User: The target is a WhiB family transcriptional regulator from Nocardia, possibly a single domain of it.

Target sequence: MRWQDDAACIGIPTDAFFPPGRSDDKERREAVLLAMRVCCTCIVRRDCARWALNVNARHGIWAAVDLGDGNRSSTVKAARARLERICGQGAAA

Starting minibinder: PPISVERIIELMRDTVDGDAEASREFQRDIEEIARRGNAGMLRELTRAWREIAEENPPDSRYSHFRRLALLSLRDALDEAAEEIERKRRRR

Predicted structure:
Amino acid sequence: MRWQDDAACIGIPTDAFFPPGRSDDKERREAVLLAMRVCCTCIVRRDCARWALNVNARHGIWAAVDLGDGNRSSTVKAARARLERICGQGAAA
Amino acid sequence: PPISVERIIELMRDTVDGDAEASREFQRDIEEIARRGNAGMLRELTRAWREIAEENPPDSRYSHFRRLALLSLRDALDEAAEEIERKRRRR
């Protein structure tokens, strides 16, 4: 059984979850917020966070967490901590 | 220790198809290649990565997860190559 089948992002163009640009770009921030709203409705958000951690994700928006564009390790570290909290009952327990 | 290009390519394909264990095994193998300094094998794997990316266009309901997997695989390959280059410059 694939947890991905229940993801809220299915049917939305993939580029919506990999917005280009810098973190201080207004267009990027607006795209991130829109993608996060979709992720906030996702019933498999915990599985999504776990997947992103398992593949060492450094790009895109996963489980309503913006990993950025891969340019800053400190940003990725903070994002990974948020992902761990989201799936955390499995990872923290 | 039997690290082969063909096995790692299979791990990349399985990772793209959503296999988290394949991803972990891939990461361990790439770390070992970097430790051994085998830049040639990394170049072969990077070429294979490009072929996999071209063979798997985003045309399905899983395209988001496939794109993340592809980018994550490439990040690991790039990091290993940079590590080998850094070690060569320090010698």

Expert: The structures and all effects on binding discussed here come from computational prediction, not from measurement.

User: What do R67V and L68H do in the first round?

Expert: They are predicted to destabilize the complex severely. In binder helix 4, Val67 still touches target Thr14 and Phe18 but cannot keep the arginine's salt bridge to Asp15. Leu68 lay against target Ala52, Val55, Ala57 and Trp62; His68 meets only Phe18 and Trp62, hydrogen bonding to the latter. Both the lost charge pair and a polar ring in a greasy patch may be costly, so the starting design remains the parent sequence.

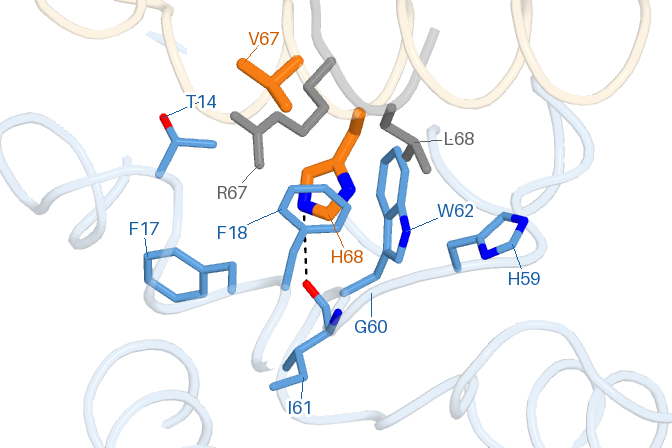
L68H and R67V near target Thr14, Phe18 and Trp62, with old side chains gray, new ones orange and target residues blue. In every panel, a dashed line is a polar contact in that particular model; the text goes by what most predictions agree on, which may be fewer bonds.

User: What about R61Y with F65Y?

Expert: The modelled interface deteriorates sharply. Binder Arg61, in a loop, made a salt bridge and a hydrogen bond with target Asp5 and leaned on Ile10, whereas Tyr61 only grazes Ile10. Binder Tyr65 keeps the phenylalanine's contacts with target Trp3, Gln4 and Trp62 and adds Ala7, Cys9 and Trp51. Those gains may not repay the lost charge, or the hydroxyl may suit this largely nonpolar site poorly.

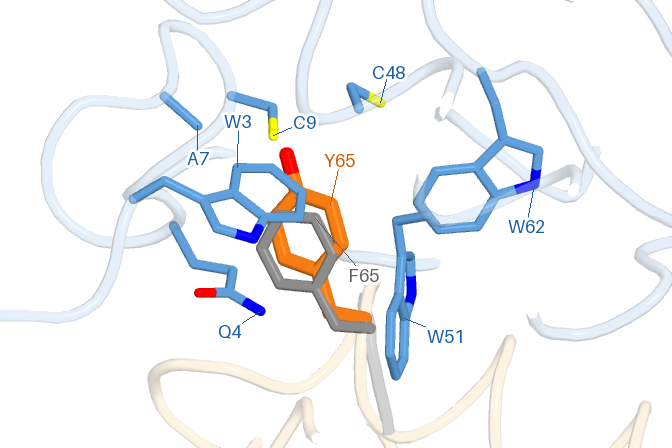
F65Y among target Trp3, Gln4, Cys9, Trp51 and Trp62.

User: How do S63A and L71F fare?

Expert: This variant is expected to be a weaker binder. Without its hydroxyl, binder position 63 loses a hydrogen bond to target Thr14. Binder Phe71 rests on target Phe18 and His59 just as leucine did, so the larger ring finds no new partner to offset that loss.

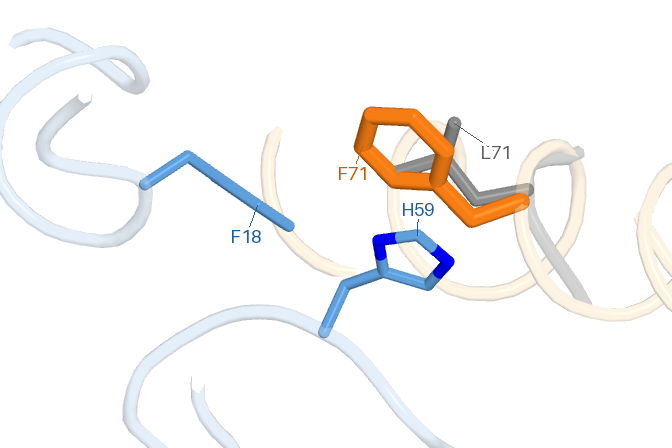
L71F beside target Phe18 and His59.

User: And L68I together with L71A?

Expert: The pair is predicted to bind worse. Binder Ile68 keeps target Ala57 and Trp62 but trades Ala52 and Val55 for Phe18 and Trp51. Binder Ala71 is too short to reach target Phe18 and scarcely meets His59. Reshaping one hydrophobic side chain while shrinking its neighbor probably loosens the fit of helix 4.

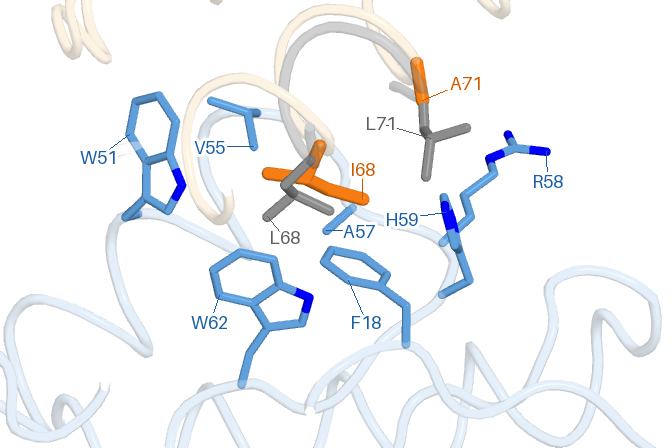
L68I and L71A near target Phe18, Trp51, Ala57, His59 and Trp62.

User: What happens with S23A and H64R?

Expert: The modelled interface is essentially unchanged, and the parent sequence stays. In binder helix 2, Ala23 keeps target Val55 but loses the serine's hydrogen bond to the Asn54 backbone. Binder Arg64 gives up the histidine's bonds to the backbones of target Cys9 and Ile12, yet still lies against Cys9, Thr14 and Phe17 and adds Trp62. Either these hydrogen bonds matter little or the new packing compensates.

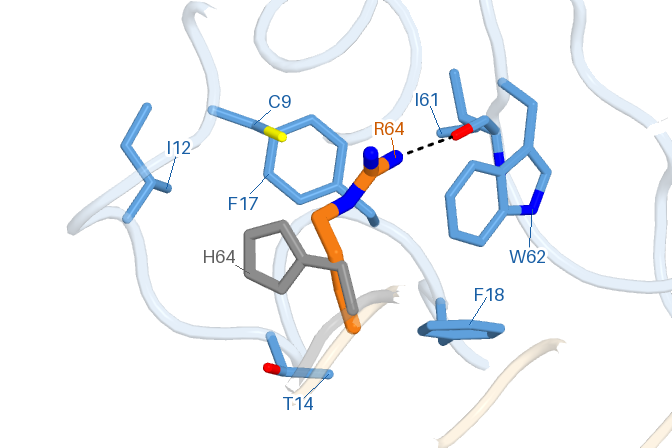
H64R among target Cys9, Ile12, Thr14, Phe17 and Trp62.

User: Next come S23Y and E79D. What is the result?

Expert: They are predicted to stabilize the complex, and this design becomes the parent sequence. Binder Tyr23 also forgoes the bond to target Asn54, but its ring covers both Val55 and Asn56. In helix 4, binder Asp79 preserves the glutamate's salt bridge to target Arg58 with a shorter side chain. Broader packing is a plausible source of the gain, though neither swap is tested alone.

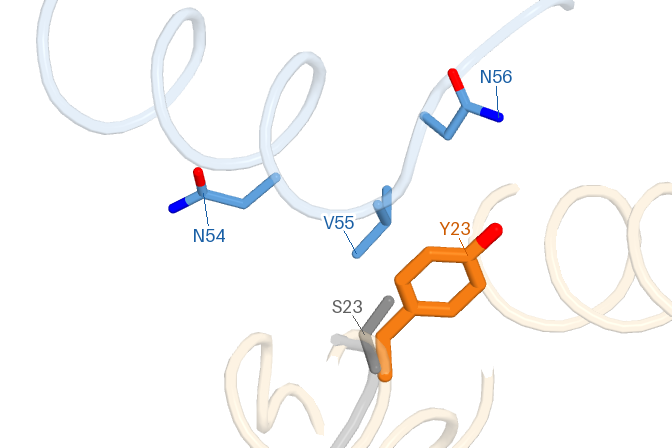
S23Y beside target Asn54, Val55 and Asn56.

User: What do P58R and H64K bring?

Expert: The design is expected to be a stronger binder, so both swaps join the parent sequence. Binder Pro58, in a loop, had no lasting contact, while arginine there forms a salt bridge with target Asp15. Binder Lys64 retains the parent histidine's packing on target Cys9, Phe17 and Trp62 and its main-chain bond to Thr14. It packs less on Thr14 but adds a hydrogen bond to the target's Ile61 backbone. Binder Asp59 also gains a bond to the target's Thr14 backbone. These polar links may together secure the loop and the start of helix 4.

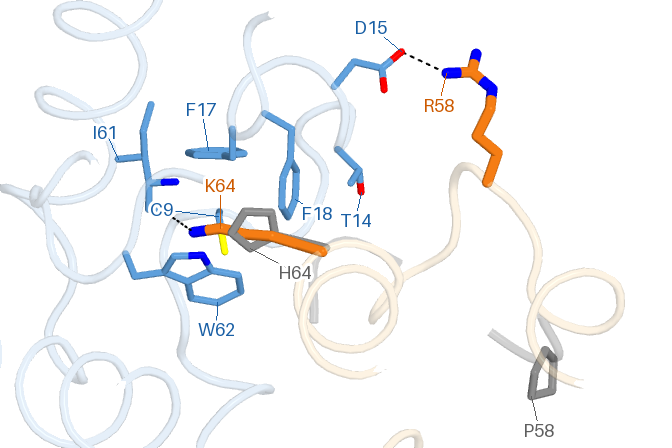
H64K and P58R near target Cys9, Thr14, Asp15, Phe17, Ile61 and Trp62.

User: How about I8L and K64P?

Expert: These swaps are predicted to destabilize the complex. Binder position 8, in helix 1, stays clear of the target either way. Binder Pro64 touches target Thr14, Phe17 and Trp62, but has neither the backbone NH nor the side-chain amine for lysine's bonds to Thr14 and Ile61. The binder loop also loses its salt bridges to target Asp15 and Asp5, which makes proline the likelier cause.

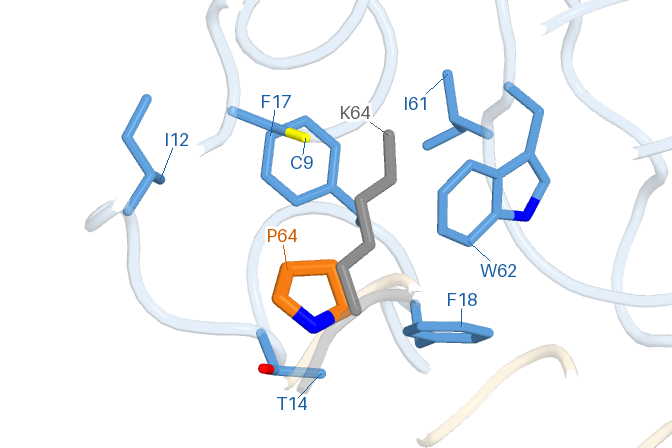
K64P among target Cys9, Thr14, Phe17, Ile61 and Trp62.

User: And if K64P is paired with S63D?

Expert: The modelled interface deteriorates here too. Binder Asp63 bonds to target Thr14 through its backbone, where serine used its side chain, and brings a negative charge toward the region of target Asp15. Binder Pro64 touches only target Cys9 and Trp62, and the links from binder Arg58 and Asp59 to the target vanish again.

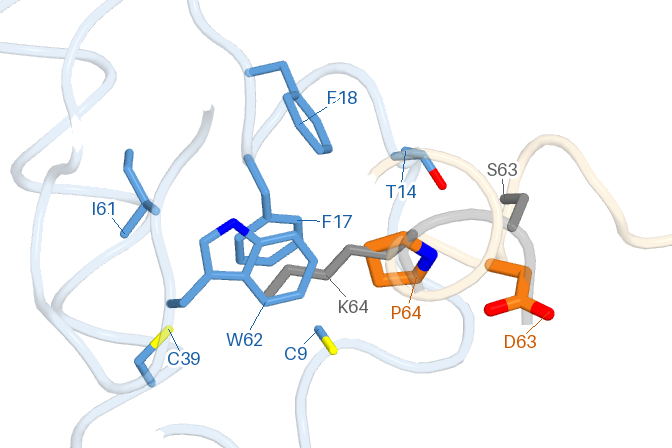
K64P and S63D near target Cys9, Thr14, Phe17 and Trp62.

User: What about D17G with K64P?

Expert: A weaker binder is expected. In helix 1, binder Asp17 only brushed target Met1, and Gly17 gains a main-chain hydrogen bond to Arg2. Binder Pro64 keeps target Thr14 and Trp62 as neighbors, but lysine's hydrogen bonds and the loop's salt bridges are gone. Similar losses with three different partner swaps point to proline as the problem.

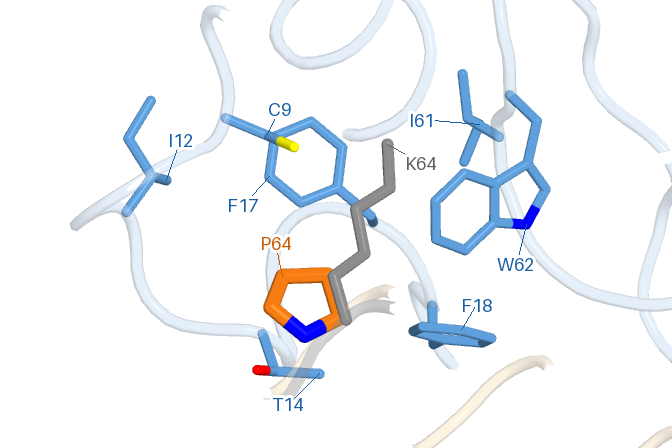
K64P near target Thr14, Phe17, Ile61 and Trp62.

User: How does the round with A20L and R61K turn out?

Expert: It yields a design predicted to bind worse. Binder Leu20 meets target Trp51 and Asn54 as alanine did, and binder Lys61 keeps arginine's contacts with target Asp5 and Ile10, so the direct contacts do not explain the drop. Elsewhere, binder Arg24 and Asp59 lose hydrogen bonds to target Asn54 and Thr14, although binder Tyr23 gains bonds to target Val55 and Asn56.

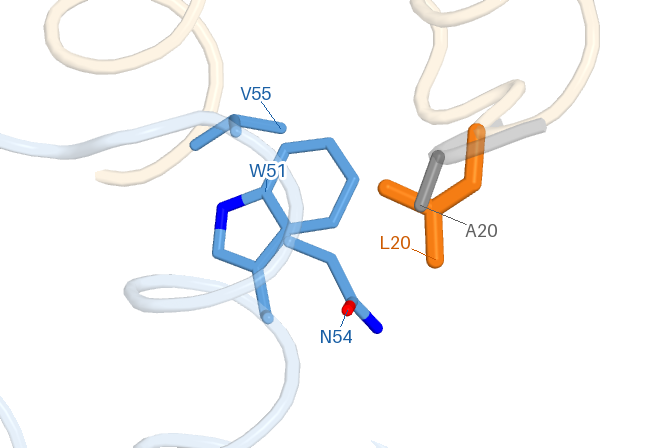
A20L beside target Trp51, Asn54 and Val55.

User: What is the effect of Q27E and S72Q?

Expert: The complex is predicted to be destabilized. Binder position 27 hardly reaches target Asn56 in either form. In helix 4, binder Ser72 bonded to the backbone of target Val55; the longer Gln72 bonds to those of Asn56 and Arg58 instead and packs against Val55 and Ala57. Binder Leu68 loses target Ala52 and binder Arg24 loses its bond to target Asn54, so the added bulk may unsettle its neighbors.

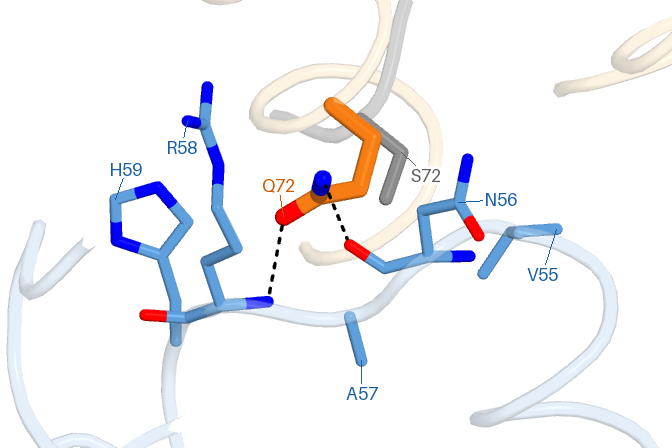
S72Q along target Val55, Asn56, Ala57 and Arg58.

User: And R61S with Y62F?

Expert: The modelled interface deteriorates. Binder Ser61 lacks the charge and reach that arginine used at target Asp5 and Ile10. Binder Tyr62 lay against target Met1, Gln4 and Asp5 and hydrogen bonded to Asp5, while Phe62 holds no lasting contact. With no charge or hydroxyl bonding to that aspartate, this part of the loop appears to come away.

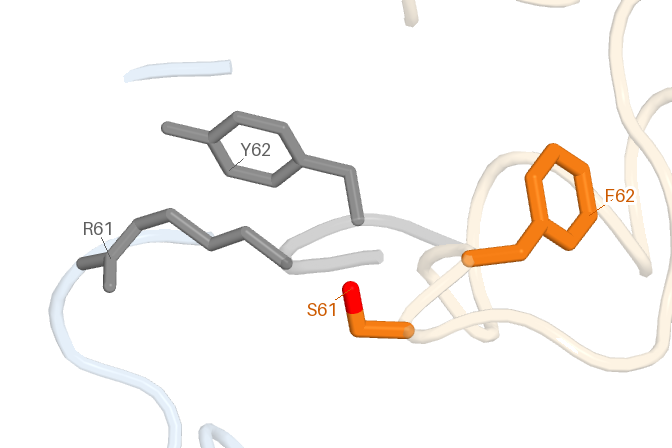
Y62F and R61S, with the old binder laid onto the new pose and no target residue close enough to be drawn.

User: What do F65M and R66F do?

Expert: They give what is expected to be a weaker binder, and its position on the target shifts. In helix 4, Met65 keeps target Trp3 and Gln4 and picks up Trp51, but loses the phenylalanine's contacts with Met1, Cys9 and Trp62. Binder Phe66 drops the arginine's contact with target Met1. A flexible chain may fill the space at position 65 less well than a flat ring.

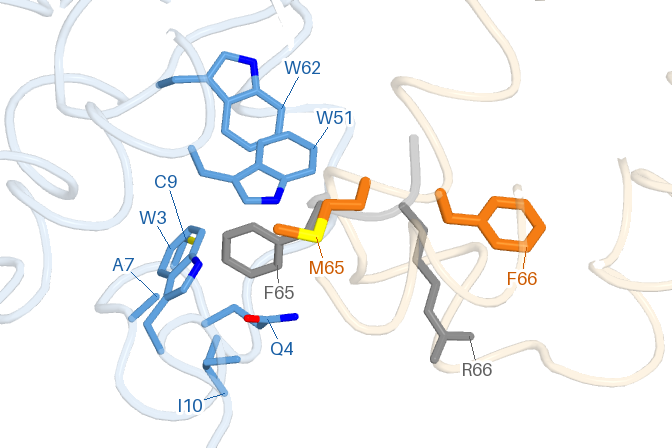
F65M and R66F near target Trp3, Gln4, Cys9, Trp51 and Trp62.

User: How do G18A and A69Y compare with the parent sequence?

Expert: Together they are predicted to bind worse. Binder position 18, in a loop, only skims the target with either residue. In helix 4, Ala69 sat against target Trp51, yet the much larger Tyr69 merely brushes Trp51 and Val55. Binder Ala20 loses target Trp51 as well, suggesting that there is little room beside this tryptophan.

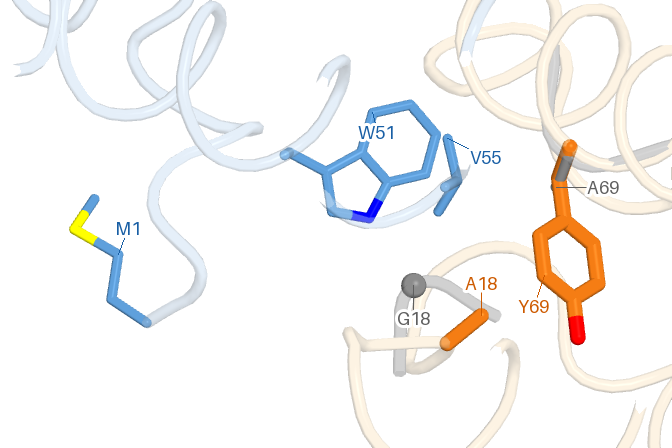
G18A and A69Y near target Met1, Trp51 and Val55.

User: What about D59I and Y62G?

Expert: That combination is predicted to destabilize the complex. Binder Ile59 cannot replace the aspartate's bond to the backbone of target Thr14, and binder Gly62 abandons target Met1, Gln4 and Asp5. The loop's salt bridges to target Asp15 and Asp5 also break, perhaps because glycine leaves it more mobile.

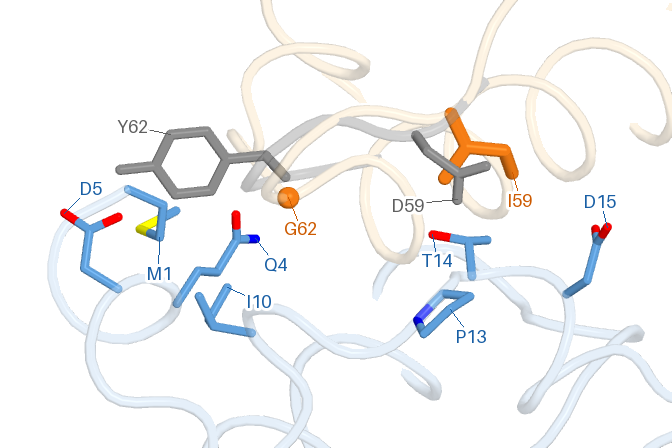
Y62G and D59I near target Met1, Gln4, Asp5, Thr14 and Asp15.

User: Which design is best overall?

Expert: The one carrying S23Y, P58R, H64K and E79D. It is predicted to bind far better than the starting design, and its interface is modelled with confidence.

Final sequence: PPISVERIIELMRDTVDGDAEAYREFQRDIEEIARRGNAGMLRELTRAWREIAEENPRDSRYSKFRRLALLSLRDALDDAAEEIERKRRRR

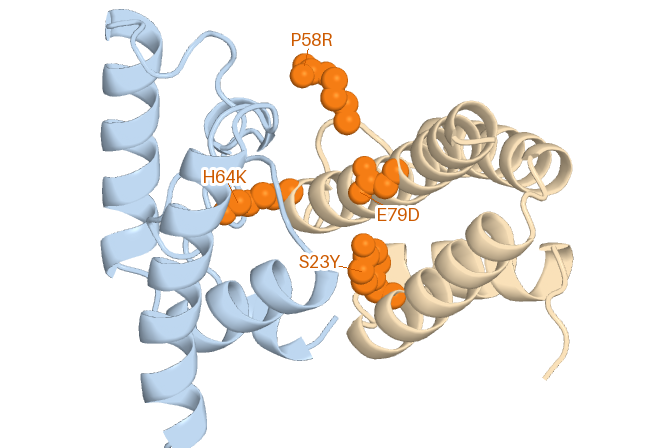
The whole final complex, with the target pale blue, the binder pale orange and side chains that differ from the start as orange spheres.

User: What does this target want from a binder?

Expert: The predictions favor a hydrophobic helix face bordered by polar links, though paired swaps leave individual contributions uncertain. At the center, binder Phe65 and Leu68 cover target Trp62 and its surroundings, and binder Leu71 meets target Phe18 and His59. Small binder residues at 20, 69 and 72 suit the surface around target Trp51 and Val55, while an aromatic at 23 spans Val55 and Asn56.

Around that center, the favored charges complement the target's: binder arginines at 58 and 67 for Asp15, binder Arg61 with the Tyr62 hydroxyl for Asp5, and binder acids at 75 and 79 for target Arg58. Binder Asp59 and Ser63 hydrogen bond to target Thr14, and binder position 64 accepts histidine, arginine or lysine, with lysine in the best design.

The predictions argue against proline at binder position 64, reshaping the hydrophobic residues at 65, 68 and 71, enlarging the small ones, and removing the charges and hydroxyls that hold the binder to target Asp5, Thr14 and Asp15.